# Fitting a helical minibinder to a PKD domain-containing protein

The target was a PKD domain-containing protein from Bowdeniella, possibly just one domain of it: MAKGELLIQPDQGRHTVNMPVIVATTARQHVVSGDLLGFAFHVRFTPVSHTFTYDDGSPPYVTGDPNTPYPNQRFWHEWWTIGDKTISVTTTWSGAYQVAGSAWVEVPGTLETTVSSEPQRVDEYHILLTDPDKATGGKHHDTDYDWLKGTPLDPHNQP

The starting design was a minibinder of 64 residues: QEVVVLDDEEEEEEDEDLSEEEREDLRSISRFARNLALHLYRKRGKAVSLKELRRFLKRAFNVQ

Folding the sequences together gives this model.
Amino acid sequence: MAKGELLIQPDQGRHTVNMPVIVATTARQHVVSGDLLGFAFHVRFTPVSHTFTYDDGSPPYVTGDPNTPYPNQRFWHEWWTIGDKTISVTTTWSGAYQVAGSAWVEVPGTLETTVSSEPQRVDEYHILLTDPDKATGGKHHDTDYDWLKGTPLDPHNQP
Amino acid sequence: QEVVVLDDEEEEEEDEDLSEEEREDLRSISRFARNLALHLYRKRGKAVSLKELRRFLKRAFNVQ
């Protein structure tokens, strides 16, 4: 949608303390058009910054970068406390208008919009355990294991 | 000049179901609408209703 959506990874609304959460926004430049004052009228909004908050007392992260989803993420967050967290991204927009096909004219000031996530559940280290109820003949650690390797949550590093 | 500003002061109370996030978005849209209306008046000699301009800008972000 026009103010953007959050892309959150992992994407099931559940996370583990000390493990990365990757958040990106899809906010992008767009134009709203119509007939105003009897003329064709257009306003173009351009993102100029994004402010990411993670509901854990950490300072807001301000950047011009909307981020990129895994595996090309440019930044990520780690929660150090358990509980339900709401992720929010506030986008600051600049605007320009055009009347009747004239040149675009910048509007002084900015506009802000906010998108918030559904509650994200952050738990302690136990989501890496194999589900014994599945009764499989064997369990492989696949691509999910590769990104945990060498981290505190790597099952091969657990004492 | 004042006509542009005074036109819209009672329009903000329409929807009590809005979340605080949506209310903040609408405040920001209204602030920008005032900036744009003033700019259009000063630079183009165009007087525009803040109510209509706010409605127009709400479409840009799908805010009710």

The site lay mostly along the target's strands. At its centre was a hydrophobic surface that included Val32, Phe41, Val43, Phe45, Val107 and Leu111, flanked by Tyr97. A more polar stretch ran from Glu112 to Ser116, with Lys3 nearby.

The binder covered this site with two helices. On the first, Glu21, Asp25 and Ser28 made hydrogen bonds to the polar stretch, Phe32 lay on the hydrophobic centre, and Leu36, His39 and Leu40 gathered around target Tyr97. The second helix supplied Phe56, Leu57, Arg59, Ala60 and Phe61.

All structures and binding verdicts here came from computation, not experiment. In each round, a script mutated the running best, initially the starting design, and the variant was compared with it.

## The rim and the second helix

Round 1 introduced R44E on the first helix, and predicted binding was unchanged. The arginine had only grazed target Tyr97 and Ser102. The glutamate made a hydrogen bond to target Tyr97 and also touched Val99, while a few contacts elsewhere slipped away. A new hydrogen bond was not enough for a net gain, and the starting design remained the running best.

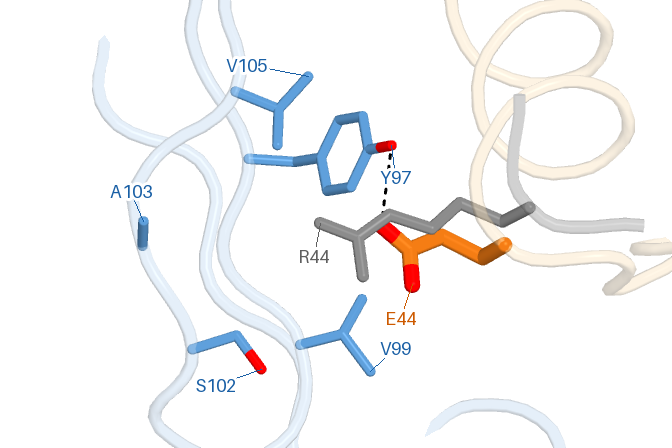
R44E near target Tyr97, Val99 and Ser102, with the old side chain in gray, the new one in orange and target residues in blue. The close-ups each come from a single predicted structure, whose polar contacts are dashed; only those that persist from model to model count as bonds in the text.

Round 2 tried R59M/F61M on the second helix and gave a poorer predicted binder, which was discarded. Arg59 had rested against target Val32 and hydrogen-bonded to the backbone of Ser33, whereas Met59 found no lasting partner. Met61 kept the phenylalanine's contacts with target Lys3, His30, Phe45, Trp93 and Leu111 but lost Thr113. A flexible chain may have filled this aromatic pocket less well than a ring, although the round could not separate the two mutations.

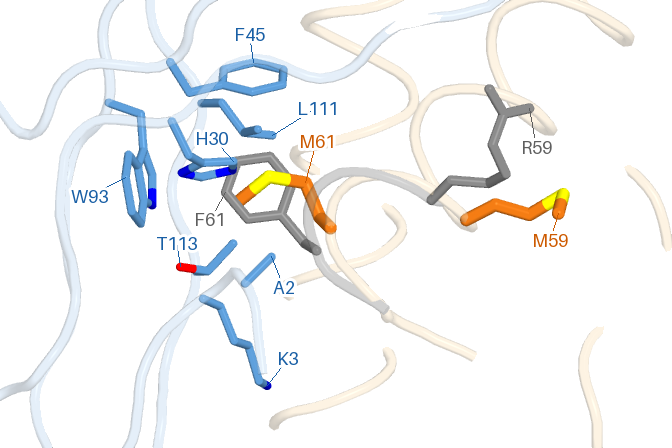
R59M/F61M, shown with target Lys3, His30, Phe45, Trp93, Leu111 and Thr113.

With F56H in round 3, predicted binding stayed about level. Phe56 had spread across target Val32, Ser33, Gly34, Phe41 and Val43, and the smaller, more polar histidine retained only Phe41. New contacts elsewhere, including binder Leu53 against target Phe41, may have compensated. The large ring appeared dispensable, but the mutation was not kept.

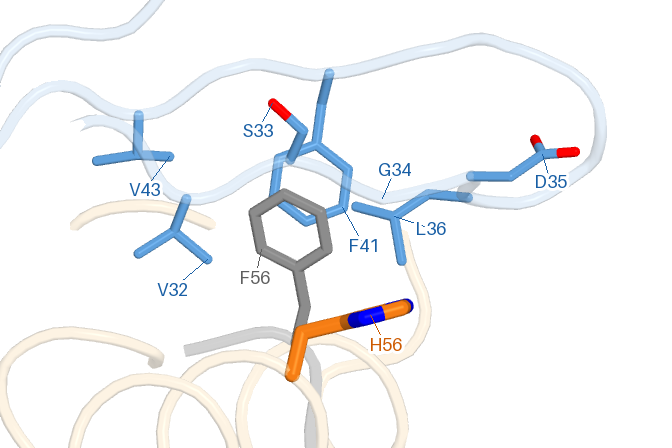
F56H beside target Val32, Ser33, Gly34, Phe41 and Val43.

## The hydrophobic centre and its surroundings

Round 4 brought L36I/L40V to the first helix, and predicted binding was greatly reduced. Ile36 kept target Val107 but traded Tyr97 for Val43, and Val40 kept target Tyr97 but lost Phe41. Binder Arg59 also let go of the target. Both new residues branch close to the backbone and suit a helix less well than leucine, so shape and helix stability could each have contributed. The pair was dropped.

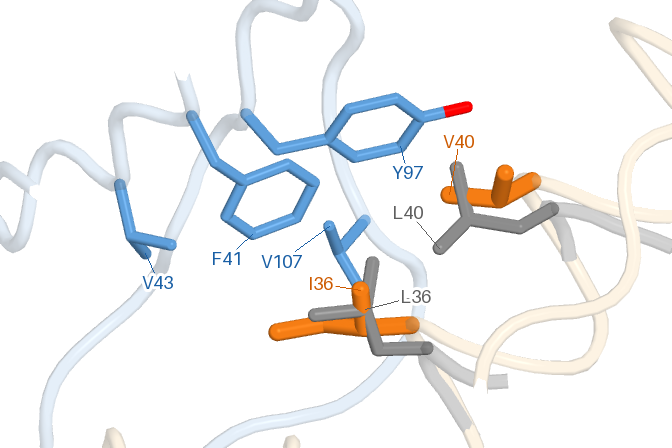
L36I/L40V facing target Phe41, Val43, Tyr97 and Val107.

E21M/L40S, in round 5, made a far poorer predicted binder and was also set aside. Met21 still lay along target Thr114 and Val115 but could not reproduce the glutamate's hydrogen bond to Ser116. Ser40 lost target Phe41, and neighbouring binder His39 lost its contact with target Tyr97. Removal of Leu40 was common to this round and the previous one, making it a suspect, though neither round tested it alone.

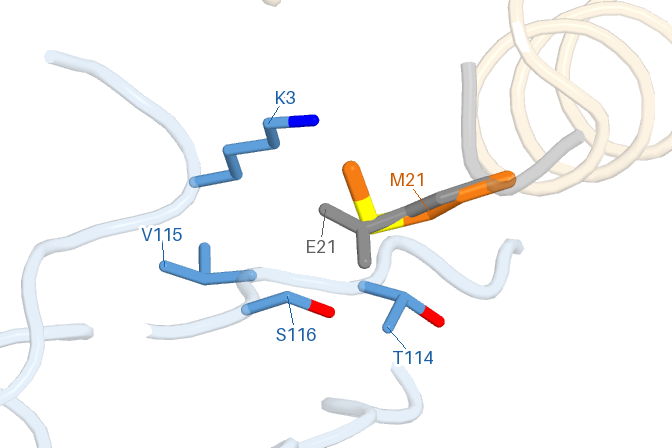
E21M alongside target Lys3, Thr114, Val115 and Ser116.

Round 6 tested F56M and left predicted binding essentially unchanged. Of the phenylalanine's target partners, methionine retained Val32 and Phe41, while binder Arg59 lost its contacts. As with histidine, a narrower footprint at this position carried no clear cost. The starting design stayed in place.

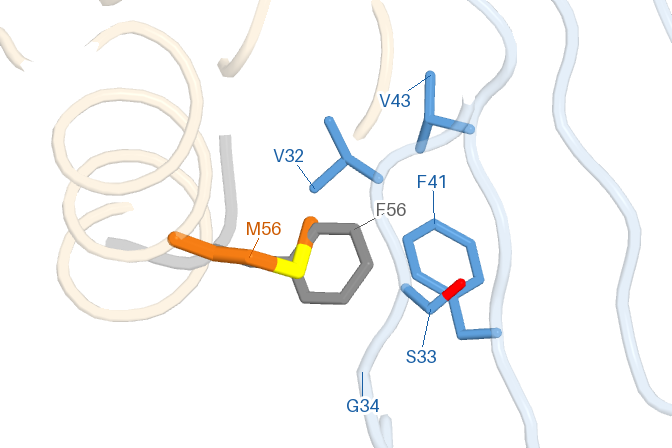
F56M with target Val32, Ser33, Gly34, Phe41 and Val43.

Round 7 combined L36F/K46L, and predicted binding improved. Binder Leu36 had touched target Tyr97 and Val107; Phe36 kept both and extended to Phe41 and Val43. In the binder's loop, Lys46 had leaned on target Leu37, whereas Leu46 only skimmed target Leu36, Leu37 and Val99. Binder His39 gained a hydrogen bond to target Tyr97, and binder Asn35 lost its bond to the backbone of target Pro108.

The ring may have covered the hydrophobic surface more fully, or removing a charge beside nonpolar residues may have helped. Both mutations were carried forward in the new running best.

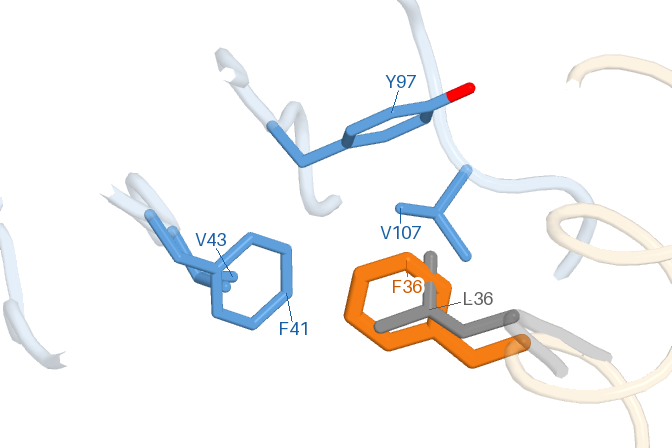
L36F among target Phe41, Val43, Tyr97 and Val107.

## Along the first helix, from target Tyr97 to the polar strand

In round 8, R44G reduced predicted binding and was rejected. In the running best, Arg44 lay against target Tyr97, and glycine had no side chain with which to replace that contact. Glycine also tends to destabilize helices, so the cost may have come from a looser backbone as well as lost packing.

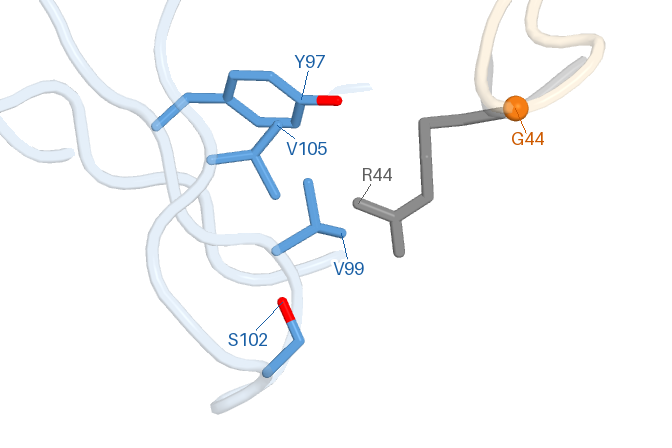
R44G near target Tyr97, Val99, Ser102 and Val105.

Round 9 put R44F at the same position, with no appreciable change in predicted binding. Phenylalanine met target Tyr97 as arginine had, and binder Lys43 picked up a contact with target Val105. The positive charge at position 44 therefore seemed unnecessary, but an aromatic ring offered no advantage, and Arg44 stayed.

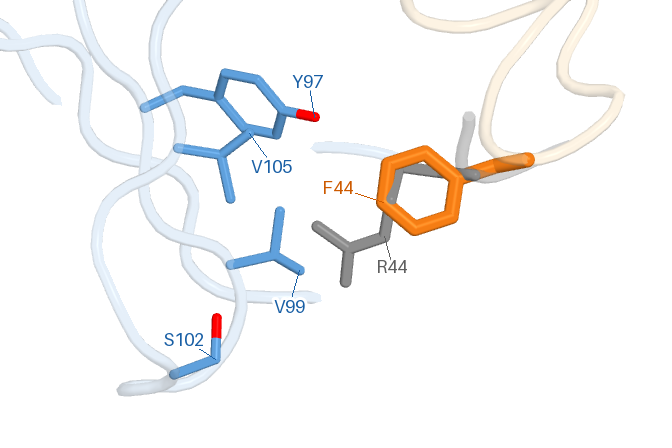
R44F beside target Tyr97, Val99, Ser102 and Val105.

S28W followed in round 10, and predicted binding was sharply reduced. Ser28 had sat against target Glu112 and hydrogen-bonded to its backbone. Tryptophan touched both target Leu111 and Glu112 but gave up that bond. The likely reading was that the helix passed close to the strand here, where a small hydroxyl fitted and a bulky ring was hard to accommodate. Serine was retained.

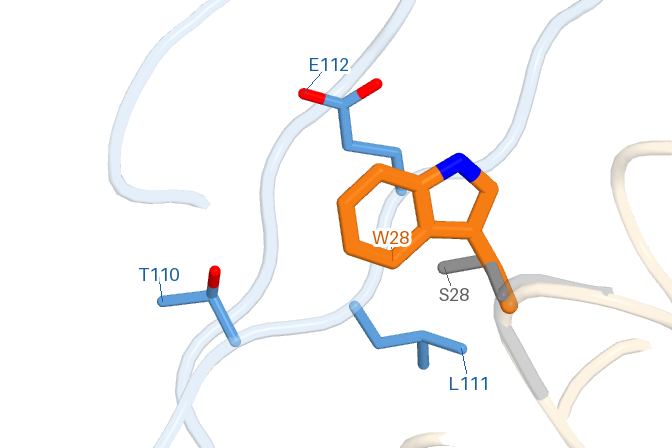
S28W against target Thr110, Leu111 and Glu112.

Round 11, L40F, produced a much poorer predicted binder. Leu40 had contacted target Tyr97, and phenylalanine kept that contact while adding target Leu36. However, binder His39 switched its hydrogen bond from target Tyr97 to the backbone of Glu106. The larger ring may have disturbed the arrangement around the tyrosine despite reaching more of the target, and it was not adopted.

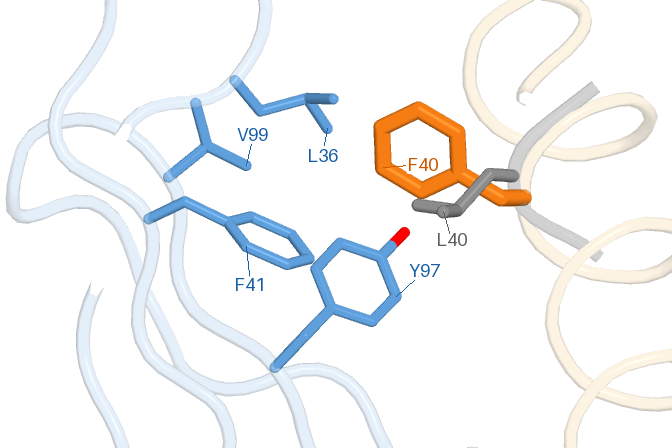
L40F amid target Leu36, Phe41, Tyr97 and Val99.

Round 12 made the mutation R44K, and predicted binding held steady. Lysine, also long and positively charged, took over arginine's contact with target Tyr97, and the other contacts were unaffected. The running best stayed as it was.

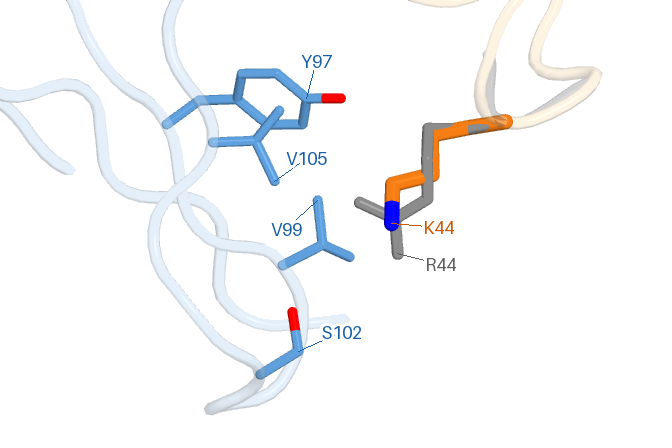
R44K with target Tyr97, Val99, Ser102 and Val105.

D25E/F36L, in round 13, gave a comparable predicted binder and was not carried forward. Glu25 preserved the aspartate's salt bridge to target Lys3, its contact with Thr113 and its hydrogen bond to the Thr114 backbone. Restoring binder Leu36 gave up target Phe41 and Val43, while binder Asn35 regained its bond to target Pro108.

This was a reason not to credit Phe36 alone for round 7. Leu46 may have contributed then, or Glu25 may have offset the loss of the ring here.

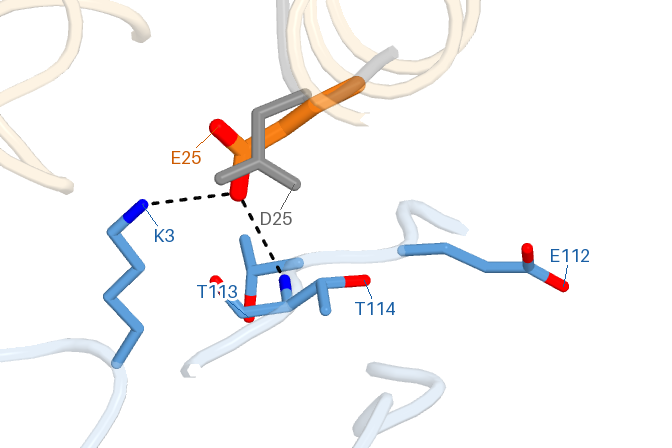
D25E next to target Lys3, Glu112, Thr113 and Thr114.

After E21Y in round 14, predicted binding was again unchanged. In the running best, Glu21 formed a salt bridge with target Lys3 and a hydrogen bond with Ser116. Tyrosine made neither, lying instead across target Ser88, Thr114 and Ser116. Its packing may have replaced polar interactions, which often add little where water competes for them. Glu21 remained.

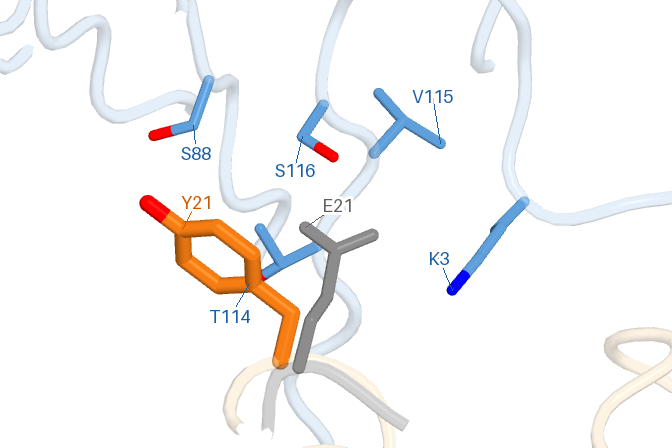
E21Y near target Lys3, Ser88, Thr114 and Ser116.

## Both helices on the aromatic face

Round 15 tried L57M on the second helix, and predicted binding was about the same. Methionine touched target Phe45 just as leucine had, although binder Ile29 lost contact with target Leu111. Either nonpolar chain appeared adequate here, and leucine was kept.

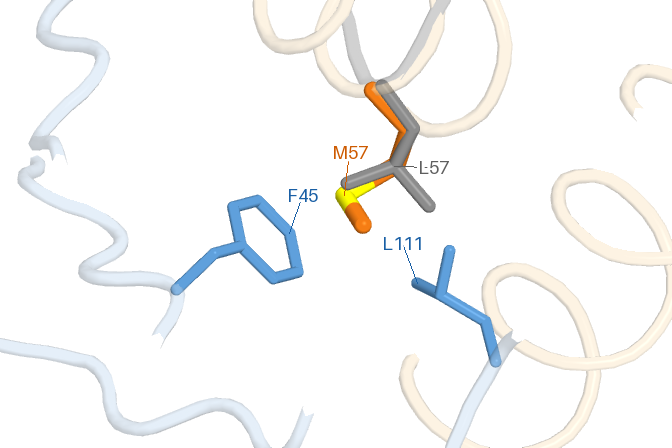
L57M beside target Phe45 and Leu111.

In round 16, L40A greatly reduced predicted binding and was discarded. Alanine scarcely reached target Tyr97, and binder His39 lost both its packing and its hydrogen bond to that residue. Because alanine favors helices, lost side-chain support was a likelier cause than a weakened helix. With phenylalanine also costly, position 40 seemed to need leucine's particular size and shape, consistent with the earlier pairs containing valine and serine.

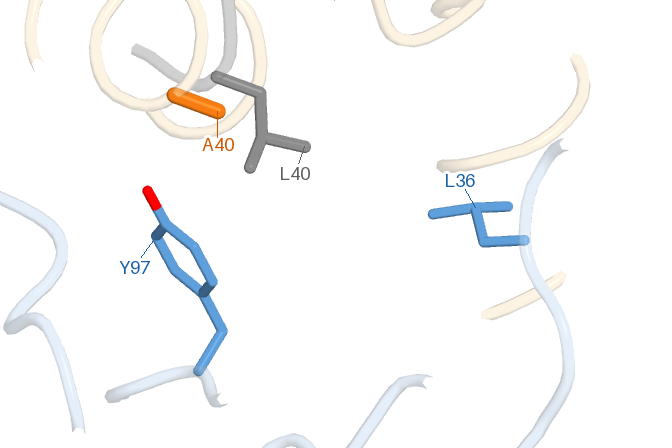
L40A facing target Leu36 and Tyr97.

Round 17 paired R44Y/R59M and yielded an equivalent predicted binder, so neither mutation was kept. Tyr44 maintained the contact with target Tyr97 and added a hydrogen bond to it, while Met59 lost the arginine's bond to the backbone of target Ser33. The effects may have cancelled, or both may have been small. If they were small, F61M was the likelier source of the loss in round 2.

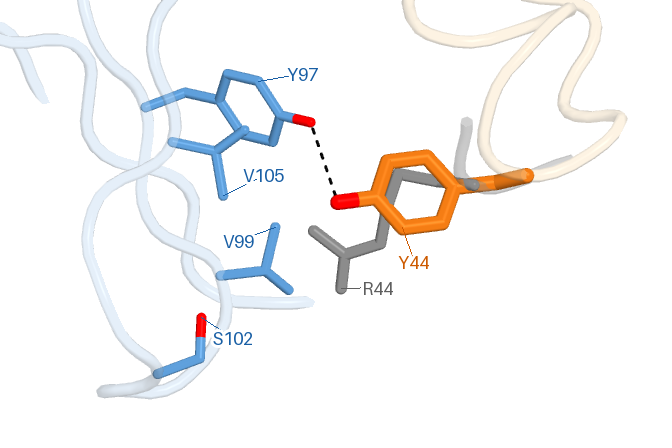
R44Y alongside target Tyr97, Val99, Ser102 and Val105.

Round 18 introduced F56L, giving a better predicted binder that became the running best. Leucine kept target Val32 and Phe41 and relinquished Ser33 and Val43, while binder Arg59 regained contact with target Val32. The contacts did not fully explain the gain, since methionine had reached the same target residues without benefit. Leucine's compact shape may have fitted better, but methionine and histidine were tested before L36F/K46L, so the surroundings differed too.

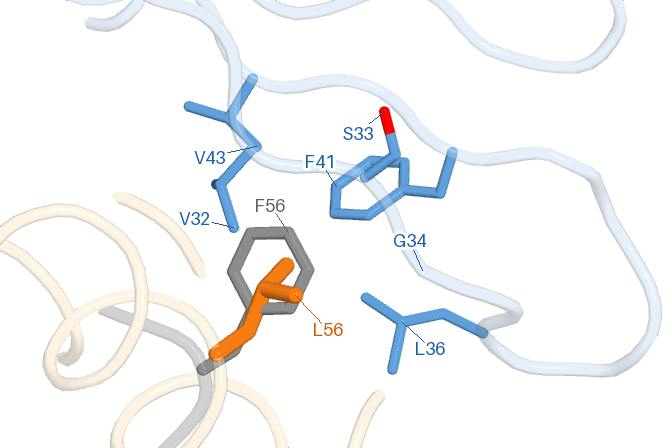
F56L among target Val32, Ser33, Phe41 and Val43.

## What the site asked of a binder

The best design overall carried L36F/K46L/F56L. It had a confidently modelled interface and improved predicted binding relative to the start.

Its sequence was: QEVVVLDDEEEEEEDEDLSEEEREDLRSISRFARNFALHLYRKRGLAVSLKELRRLLKRAFNVQ

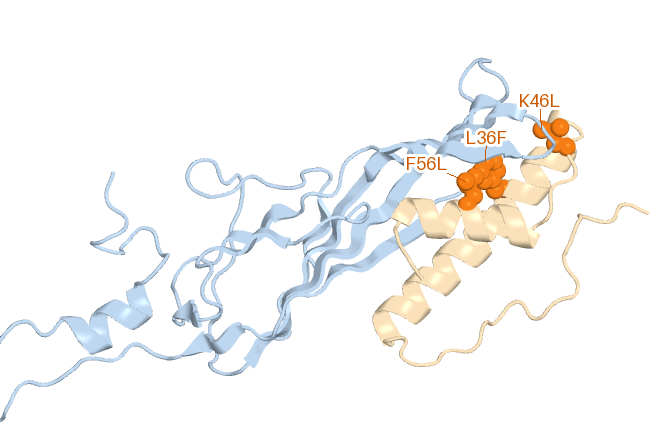
The whole final complex, with the target in pale blue, the binder in pale orange and the side chains of L36F/K46L/F56L as orange spheres.

The predictions favored a binder that covered the hydrophobic centre with nonpolar side chains and hydrogen-bonded to the polar strand. Binder Phe32 and Phe61 made broad contacts around target Phe45 and Leu111, although the former was never mutated and the latter only in a pair. Either acidic residue at binder position 25 paired with target Lys3. Binder Phe36 and Leu46 were favored together, with their separate contributions unresolved.

The clearest predicted preferences in the binder were for leucine at position 40, beside His39 and against target Tyr97, and for a small hydrogen-bonding serine at 28. Leucine was also preferred to phenylalanine at 56. Position 44 accepted charged and aromatic side chains alike, 21 tolerated tyrosine, and 57 tolerated methionine.

The predictions argued against shrinking or enlarging binder Leu40, placing a bulky ring at 28, putting glycine at 44, or replacing Arg59 and Phe61 together with methionine. On this surface, they favored a well-fitting side chain over one that simply touched more of the target.